# Shaping a helical minibinder against MobC

How do you cover a helical surface where greasy leucines and isoleucines lie among charged and amide side chains? A binder must bury the former while leaving the latter with partners or with water. Here that problem is posed by MobC, a plasmid mobilization relaxosome protein from Roseobacteraceae, to a 93-residue minibinder.

Target sequence: MEVRLNDRERTEIERRARAGGVTLSRLVRHAALSVKLPARRANIDAEAVAALNRIGCNLNQIARAGNISKSLSAADLRKLSILRSAIADAVNAIQGAEK

Starting binder sequence: NEEIRNVIRLIEIAEDLLRALERLLRDYEREYDRVVAEYEREVAAGSDPDVVEDLARLVEVAAEFIEITRENIRLTRELLDMLAARLRELEAQ

Computed backbone of the complex, before any changes:
Amino acid sequence: MEVRLNDRERTEIERRARAGGVTLSRLVRHAALSVKLPARRANIDAEAVAALNRIGCNLNQIARAGNISKSLSAADLRKLSILRSAIADAVNAIQGAEK
Amino acid sequence: NEEIRNVIRLIEIAEDLLRALERLLRDYEREYDRVVAEYEREVAAGSDPDVVEDLARLVEVAAEFIEITRENIRLTRELLDMLAARLRELEAQ
């Protein structure tokens, strides 16, 4: 494995290794294994899509129960349909941006 | 900056959704109160058992709508928390 460094970076890493009484290789290995990198950002879009889909499913459950029980008017069912469409548009926008 | 703009747009969408769900919850809570009051009046009047049973079923449906809408509000708030955390991470880079 090869790592490229500019002169300033190389000098400072060598200085730290000497000050710590360790080889350059040991310092680099320890630092690399100890650093925490942020998770890839692609997974946040998947989590947002999953949340939006769950919300949409719950709205569909209300619409279905309301239609069967005749407890929701056509206007009420339209309100739910508008929300579900807005959710679908948001999901498509997230997934379309990925392509 | 494009990633930051995308997260801000998603936050705006989720905030609009939250407001719509909160209005929906208030509508369902009002409907629940109305149906419960009607049910109680018909019971006290000794009304036709079929009318009382239909109203009892509507109370159950109205309660279900409230619970599902509360769940959706909770899910939307969790989404907003997740997006806010992502935005802070992006702005710190």
């Amino acid at each position: 494995m090869e790592v490229r460094l500019n002169d300033r970076e190389r000098t400072e890493i060598e200085r730290r290794a000497r000050a710590g009484g360790v080889t350059l290789s040991r310092l680099v290995r320890h630092a690399a294994l100890s650093v925490k990198l942020p998770a890839r950002r692609a997974n946040i879009d998947a989590e947002a899509v999953a949340a939006l889909n769950r919300i949409g499913c719950n709205l569909n459950q209300i619409a279905r129960a309301g239609n069967i029980s005749k407890s929701l008017s056509a206007a009420d069912l339209r309100k739910l349909s508008i929300l579900r469409s807005a959710i679908a548009d948001a999901v498509n926008a997230i997934q379309g941006a990925e392509k | 900056n494009e990633e930051i703009r995308n997260v801000i747009r998603l936050i705006e969408i989720a905030e609009d959704l939250l407001r719509a769900l909160e209005r929906l919850l208030r509508d369902y809570e009002r409907e629940y109160d109305r149906v419960v009051a009607e049910y109680e009046r018909e019971v006290a009047a000794g009304s036709d058992p079929d009318v009382v049973e239909d109203l009892a079923r509507l109370v159950e449906v109205a309660a279900e709508f409230i619970e599902i809408t509360r769940e959706n509000i909770r899910l939307t708030r969790e989404l907003l928390d997740m997006l806010a955390a992502r935005l802070r991470e992006l702005e710190a880079q």

All structures and binding outcomes here are computed, not measured. Each variant makes its swaps in the running best, initially the starting binder.

## Leucine 79 to isoleucine

Problem. What verdict would you give this swap for binding MobC?

Solution. Unfavourable; predicted binding drops sharply. Leu79, on the binder's second helix, rests against target Ala48 and Leu52. With isoleucine, no reliable complex emerges. The two are isomers, so branching next to the backbone may be the difficulty. Leucine stays.

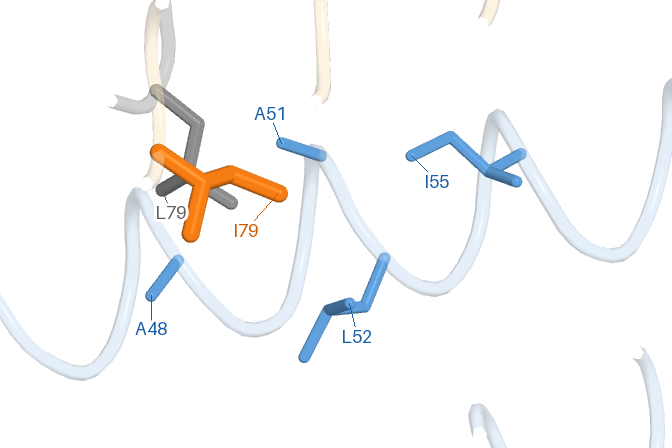
Leucine 79 to isoleucine, with the old side chain gray, the new one orange, and target Ala48, Ala51, Leu52 and Ile55 blue. The close-ups each come from a single predicted structure, whose polar contacts are dashed; the description keeps to bonds found in a majority of the models.

## Phenylalanine 65 to leucine, methionine 82 to leucine

Problem. How does this variant stack up against the running best on binding?

Solution. Far behind it, as modelled. Binder Phe65 covers target Ile62, Ala65, Gly66 and Leu72, while binder Met82 meets target Glu47. The variant cannot be placed with confidence. Losing the broad ring is a plausible cause, but the swaps are not separated. Neither is kept.

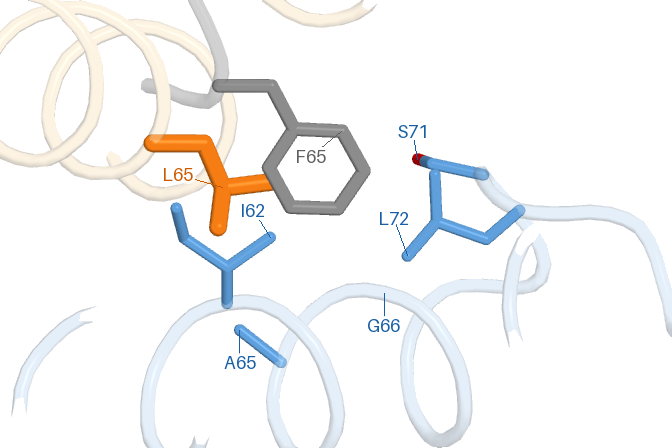
Phenylalanine 65 to leucine, beside target Ile62, Ala65, Gly66 and Leu72.

## Leucine 21 to phenylalanine, methionine 82 to leucine

Problem. True or false: these swaps make a weaker binder.

Solution. False; it is predicted to become much stronger. On the binder's first helix, Leu21 only grazes target Leu59, whereas Phe21 reaches target Ile55, Leu59 and Leu83. Binder Leu82 keeps methionine's contact with target Glu47, and binder Leu17 leaves target Ile55. The ring probably fills a hydrophobic gap, though credit belongs to the pair. Both carry forward.

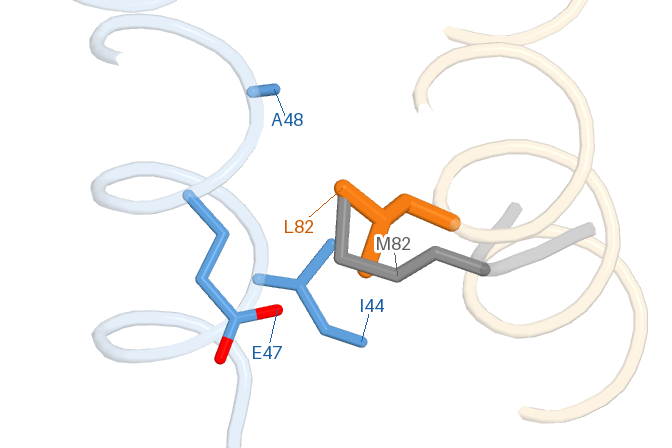
Methionine 82 to leucine, beside target Ile44, Glu47 and Ala48.

## Phenylalanine 21 to methionine, leucine 24 to tyrosine

Problem. Would you expect these swaps to help the binder engage MobC?

Solution. No, they are expected to hinder it severely. Binder Phe21 lies against target Ile55, Leu59 and Leu83, and binder Leu24 skims target Leu80 and Leu83. The variant has no dependable bound arrangement. Flexible methionine may replace the ring poorly, or tyrosine may crowd its neighbours. Both are dropped.

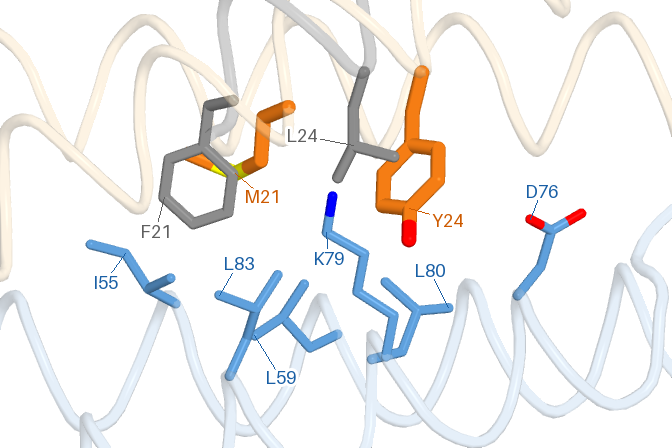
Phenylalanine 21 to methionine and leucine 24 to tyrosine, near target Ile55, Leu59, Leu80 and Leu83.

## Leucine 17 to phenylalanine

Problem. What is your verdict on this swap for binding?

Solution. Neutral; computed binding is about flat. Binder Leu17 touches target Ile87, and phenylalanine adds target Ala86. There seems to be room for a ring but little reward for it, so leucine remains.

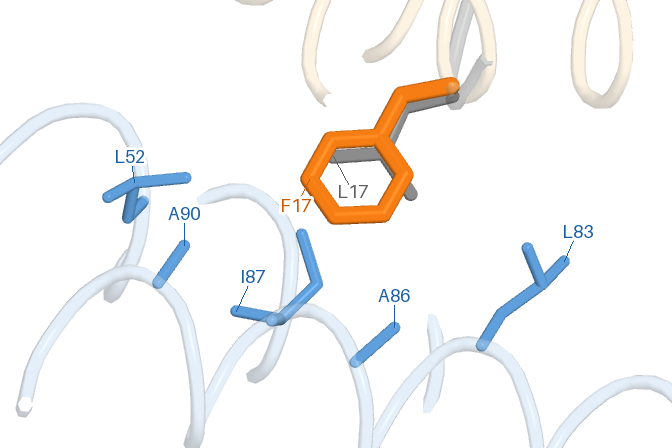
Leucine 17 to phenylalanine, near target Leu83, Ala86 and Ile87.

## Leucine 75 to methionine, leucine 82 to phenylalanine

Problem. How does this variant compare with the running best?

Solution. Behind it in predicted binding. Binder Met75 retains leucine's contacts with target Arg54 and Ile55, and binder Phe82 adds target Ile44 to Glu47. Elsewhere, binder Asp27 gains a salt bridge to target Lys79, while target Arg54 loses both its bridge to binder Glu71 and a like-charged neighbour, binder Arg74. These mixed changes identify no single cause. Neither swap stays.

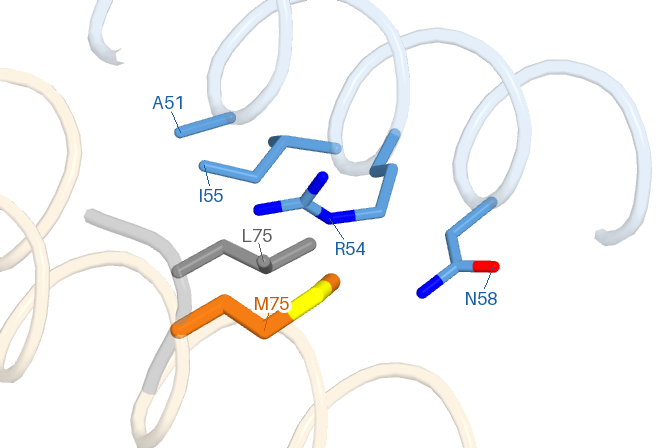
Leucine 75 to methionine, beside target Ala51, Arg54, Ile55 and Asn58.

## Leucine 10 to alanine

Problem. True or false: this swap weakens binding to MobC.

Solution. False; modelled binding strengthens. Binder Leu10 touches target Ala90 and Ile94, and alanine keeps only Ile94. However, binder Ile13 gains target Ala86 and Asp89, and binder Leu17 gains target Leu83. A smaller side chain may let the first helix settle more snugly. Ala10 joins the running best.

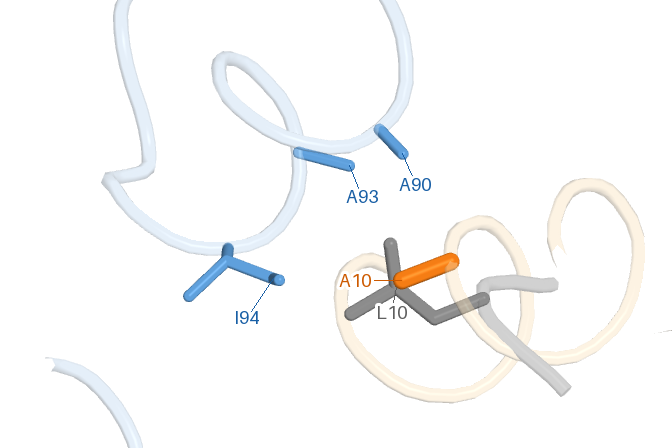
Leucine 10 to alanine, facing target Ala90, Ala93 and Ile94.

## Phenylalanine 21 to lysine

Problem. Should this swap help the binder engage its target?

Solution. No, the prediction is a large setback. Binder Phe21 sits among target Ile55, Leu59 and Leu83; with lysine, no trustworthy pose is found. Burying a charge among these hydrocarbons would probably strip away its water without supplying a partner. Phenylalanine stays.

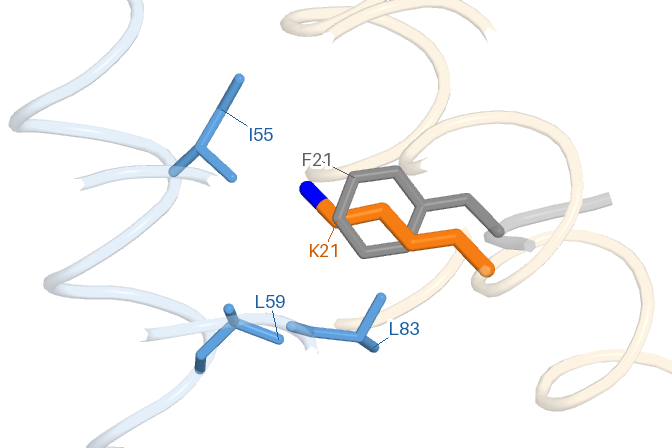
Phenylalanine 21 to lysine, with target Ile55, Leu59 and Leu83.

## Tyrosine 28 to valine

Problem. What verdict does this swap earn for binding?

Solution. Unfavourable; predicted binding falls steeply. Binder Tyr28 leans on target Ile62, but the shorter valine makes no lasting contact. Binder Phe65 also loses target Leu72, suggesting that a ring at position 28 helps support this end of the interface. Tyrosine is retained.

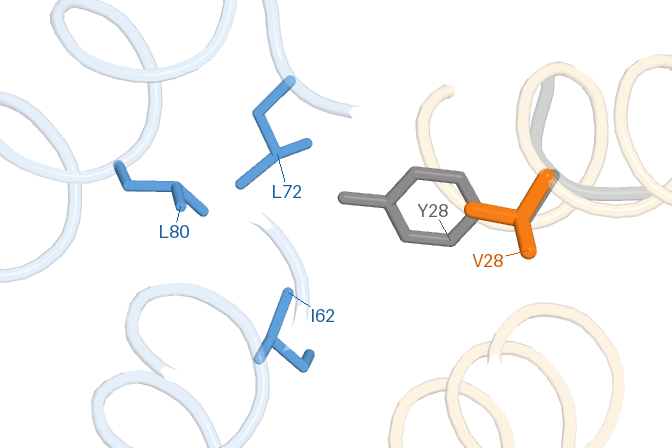
Tyrosine 28 to valine, near target Ile62, Leu72 and Leu80.

## Glutamate 71 to leucine, arginine 86 to valine

Problem. Where does this variant stand against the running best?

Solution. Roughly level in computed binding. Salt bridges from binder Glu71 to target Arg54 and binder Arg86 to target Asp45 disappear. The new Leu71 just brushes target Asn58, while Val86 meets target Arg41 and Ile44. Target Arg41 loses binder Glu89 but gains binder Leu90 and a bridge to binder Glu3, which may compensate. Neither swap is adopted.

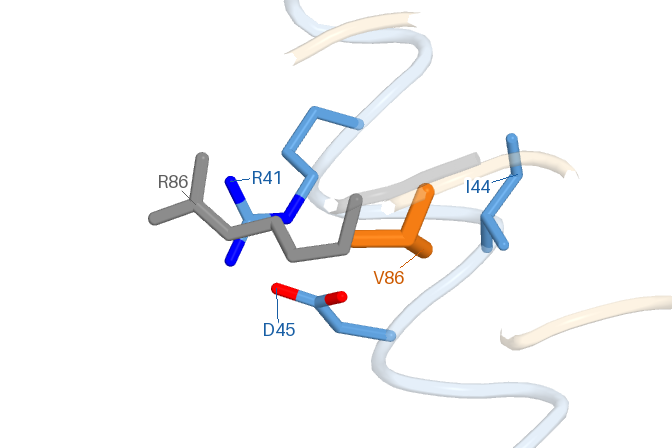
Arginine 86 to valine, beside target Arg41, Ile44 and Asp45.

## Arginine 57 to glutamine

Problem. True or false: this swap makes a weaker binder.

Solution. False; predicted binding barely shifts. Neither arginine nor glutamine at binder position 57 holds a consistent contact with MobC, which likely explains why removing the charge matters little. Arginine stays.

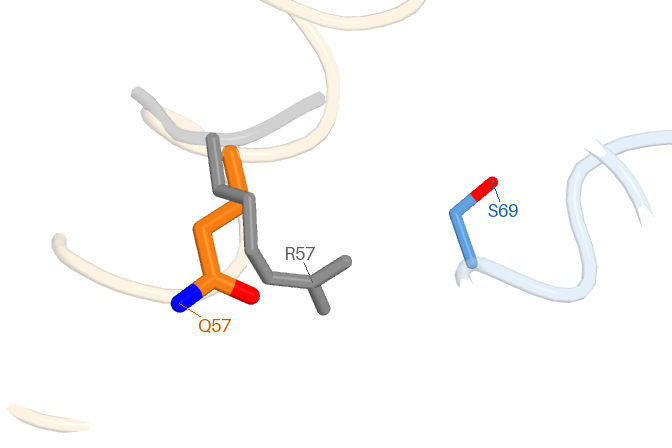
Arginine 57 to glutamine, with target Ser69.

## Leucine 79 to phenylalanine

Problem. Would you expect this swap to improve engagement?

Solution. No, modelled engagement suffers. Binder Phe79 keeps leucine's contacts with target Ala48 and Leu52 and adds target Ile94. Binder Leu17 gains target Ala86, while binder Glu89 loses target Arg41. The ring reaches farther but may fit this space less comfortably. Leucine remains.

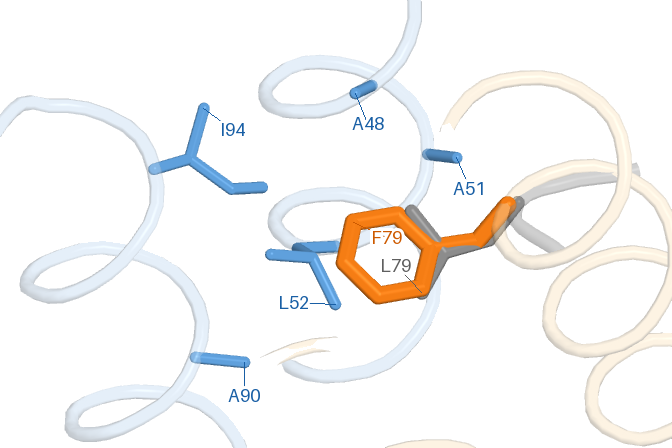
Leucine 79 to phenylalanine, among target Ala48, Leu52 and Ile94.

## Asparagine 72 to valine, leucine 79 to isoleucine

Problem. What verdict would you give this pair?

Solution. Unfavourable; computed binding goes far down. Binder Val72 still touches target Ile55 and Asn58 but cannot make asparagine's hydrogen bond to Asn58. Binder Ile79 keeps target Leu52 and trades target Ala48 for Ala51. New first-helix contacts, including binder Asp27's bridge to target Lys79, do not rescue it. Isoleucine alone is already damaging in the starting binder, so the hydrogen bond's worth is unresolved. Both are dropped.

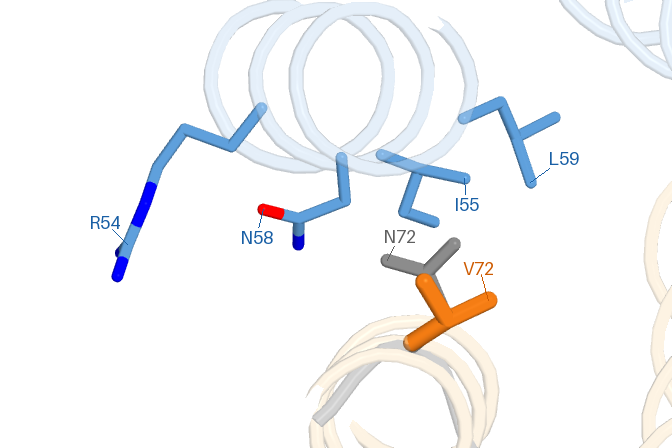
Asparagine 72 to valine, beside target Ile55 and Asn58.

## Tyrosine 28 to histidine, leucine 79 to serine

Problem. How does this variant stack up against the running best?

Solution. Behind it in predicted binding. Binder His28 lacks tyrosine's contact with target Ile62. Small, polar Ser79 keeps target Leu52 but loses target Ala48, while binder Leu75 picks up target Ala51. Either swap could cost hydrophobic packing. The contacts do not explain why the pair loses less than Val28 or Ile79 alone. Neither is kept.

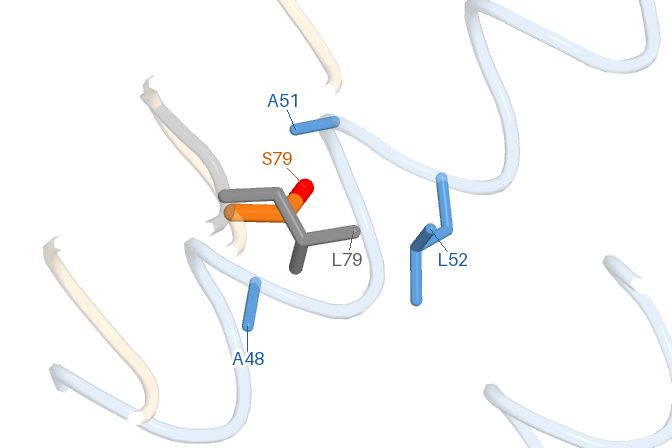
Leucine 79 to serine, facing target Ala48, Ala51 and Leu52.

## Leucine 17 to phenylalanine, phenylalanine 21 to leucine

Problem. True or false: exchanging these side chains weakens binding.

Solution. True; it is predicted to become much weaker. At binder position 17, phenylalanine keeps target Leu83 and Ile87 and adds target Ile55, Leu59 and Ala86. Binder Leu21, however, loses target Ile55 and Leu59 and scarcely reaches Leu83. Since Phe17 alone is neutral, the ring seems to be needed specifically at 21. The exchange is discarded.

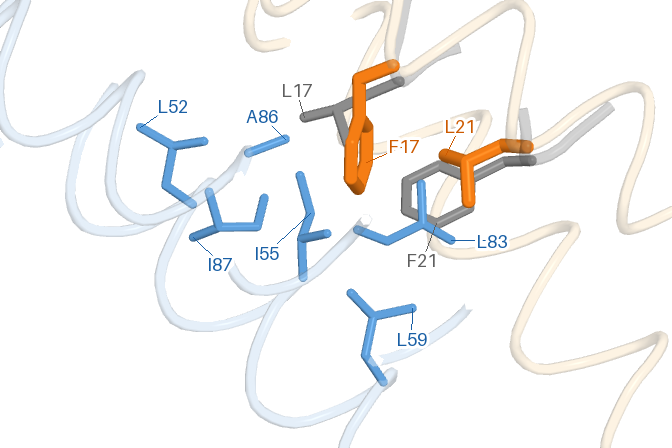
Leucine 17 to phenylalanine and phenylalanine 21 to leucine, among target Ile55, Leu59, Leu83 and Ile87.

## Threonine 76 to serine, alanine 85 to serine

Problem. Would you expect these swaps to help engage MobC?

Solution. No, modelled engagement seems unaffected. Before and after, binder position 76 only skims target Ile55, and binder position 85 target Ile44, so little is probably at stake. Binder Tyr28 slips off target Ile62 without evident cost, suggesting that this contact alone does not explain tyrosine's value. Neither serine carries forward.

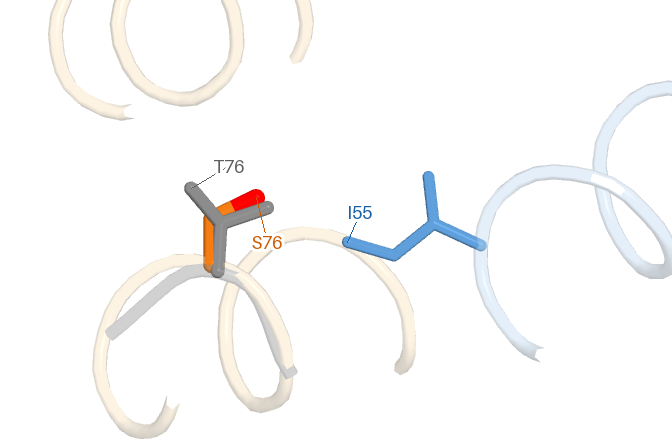
Threonine 76 to serine, near target Ile55.

## Glutamate 64 to tyrosine

Problem. What is the verdict on this swap?

Solution. Neutral; predicted binding is essentially flat. Binder Glu64 hardly reaches target Ala65, whereas tyrosine rests against it, and binder Glu89 loses target Arg41. Covering a small methyl group may offer little gain. Glutamate stays.

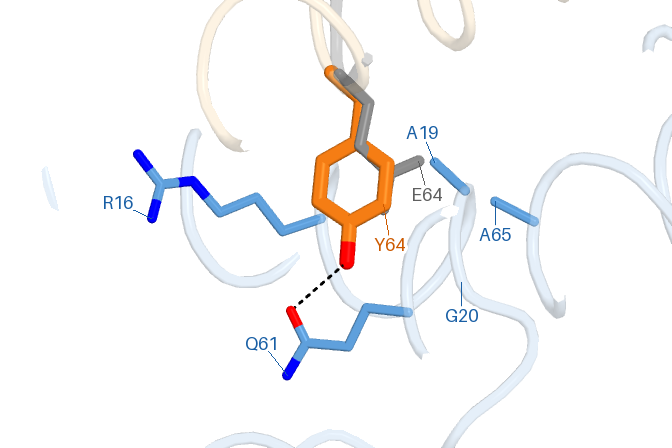
Glutamate 64 to tyrosine, with the old binder laid onto the new pose, near target Gln61 and Ala65.

## The overall best

The best design carries leucine 10 to alanine, leucine 21 to phenylalanine and methionine 82 to leucine. It is predicted to bind far better than the start, with a confidently modelled interface.

Final binder sequence: NEEIRNVIRAIEIAEDLLRAFERLLRDYEREYDRVVAEYEREVAAGSDPDVVEDLARLVEVAAEFIEITRENIRLTRELLDLLAARLRELEAQ

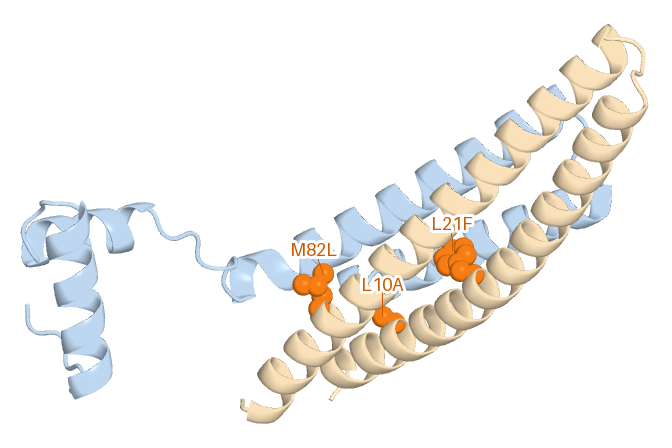
The final complex, with the target pale blue, the binder pale orange and side chains that differ from the start as orange spheres.

## What MobC wants from a binder

The predictions favour hydrophobic side chains sized to each position. On the binder's first helix, that means phenylalanine at 21 against target Ile55, Leu59 and Leu83, tyrosine at 28, and a small alanine at 10, with binder Ile13 and Leu17 lining the target helix from Leu83 to Ala90.

On the second helix, they favour leucine at 79 against target Ala48 and Leu52. Binder Phe65, Leu75 and Leu82 extend the packing, and binder Asn72 hydrogen-bonds to target Asn58, although these positions are changed only in pairs. The salt bridges from binder positions 71 and 86 appear replaceable, and the swaps at 57, 64, 76 and 85 make little difference.

The predictions argue against putting a charge at 21, moving its ring to 17, shrinking 28 to valine, or placing isoleucine or phenylalanine at 79. Added bulk that reaches more of the target does not by itself improve predicted binding.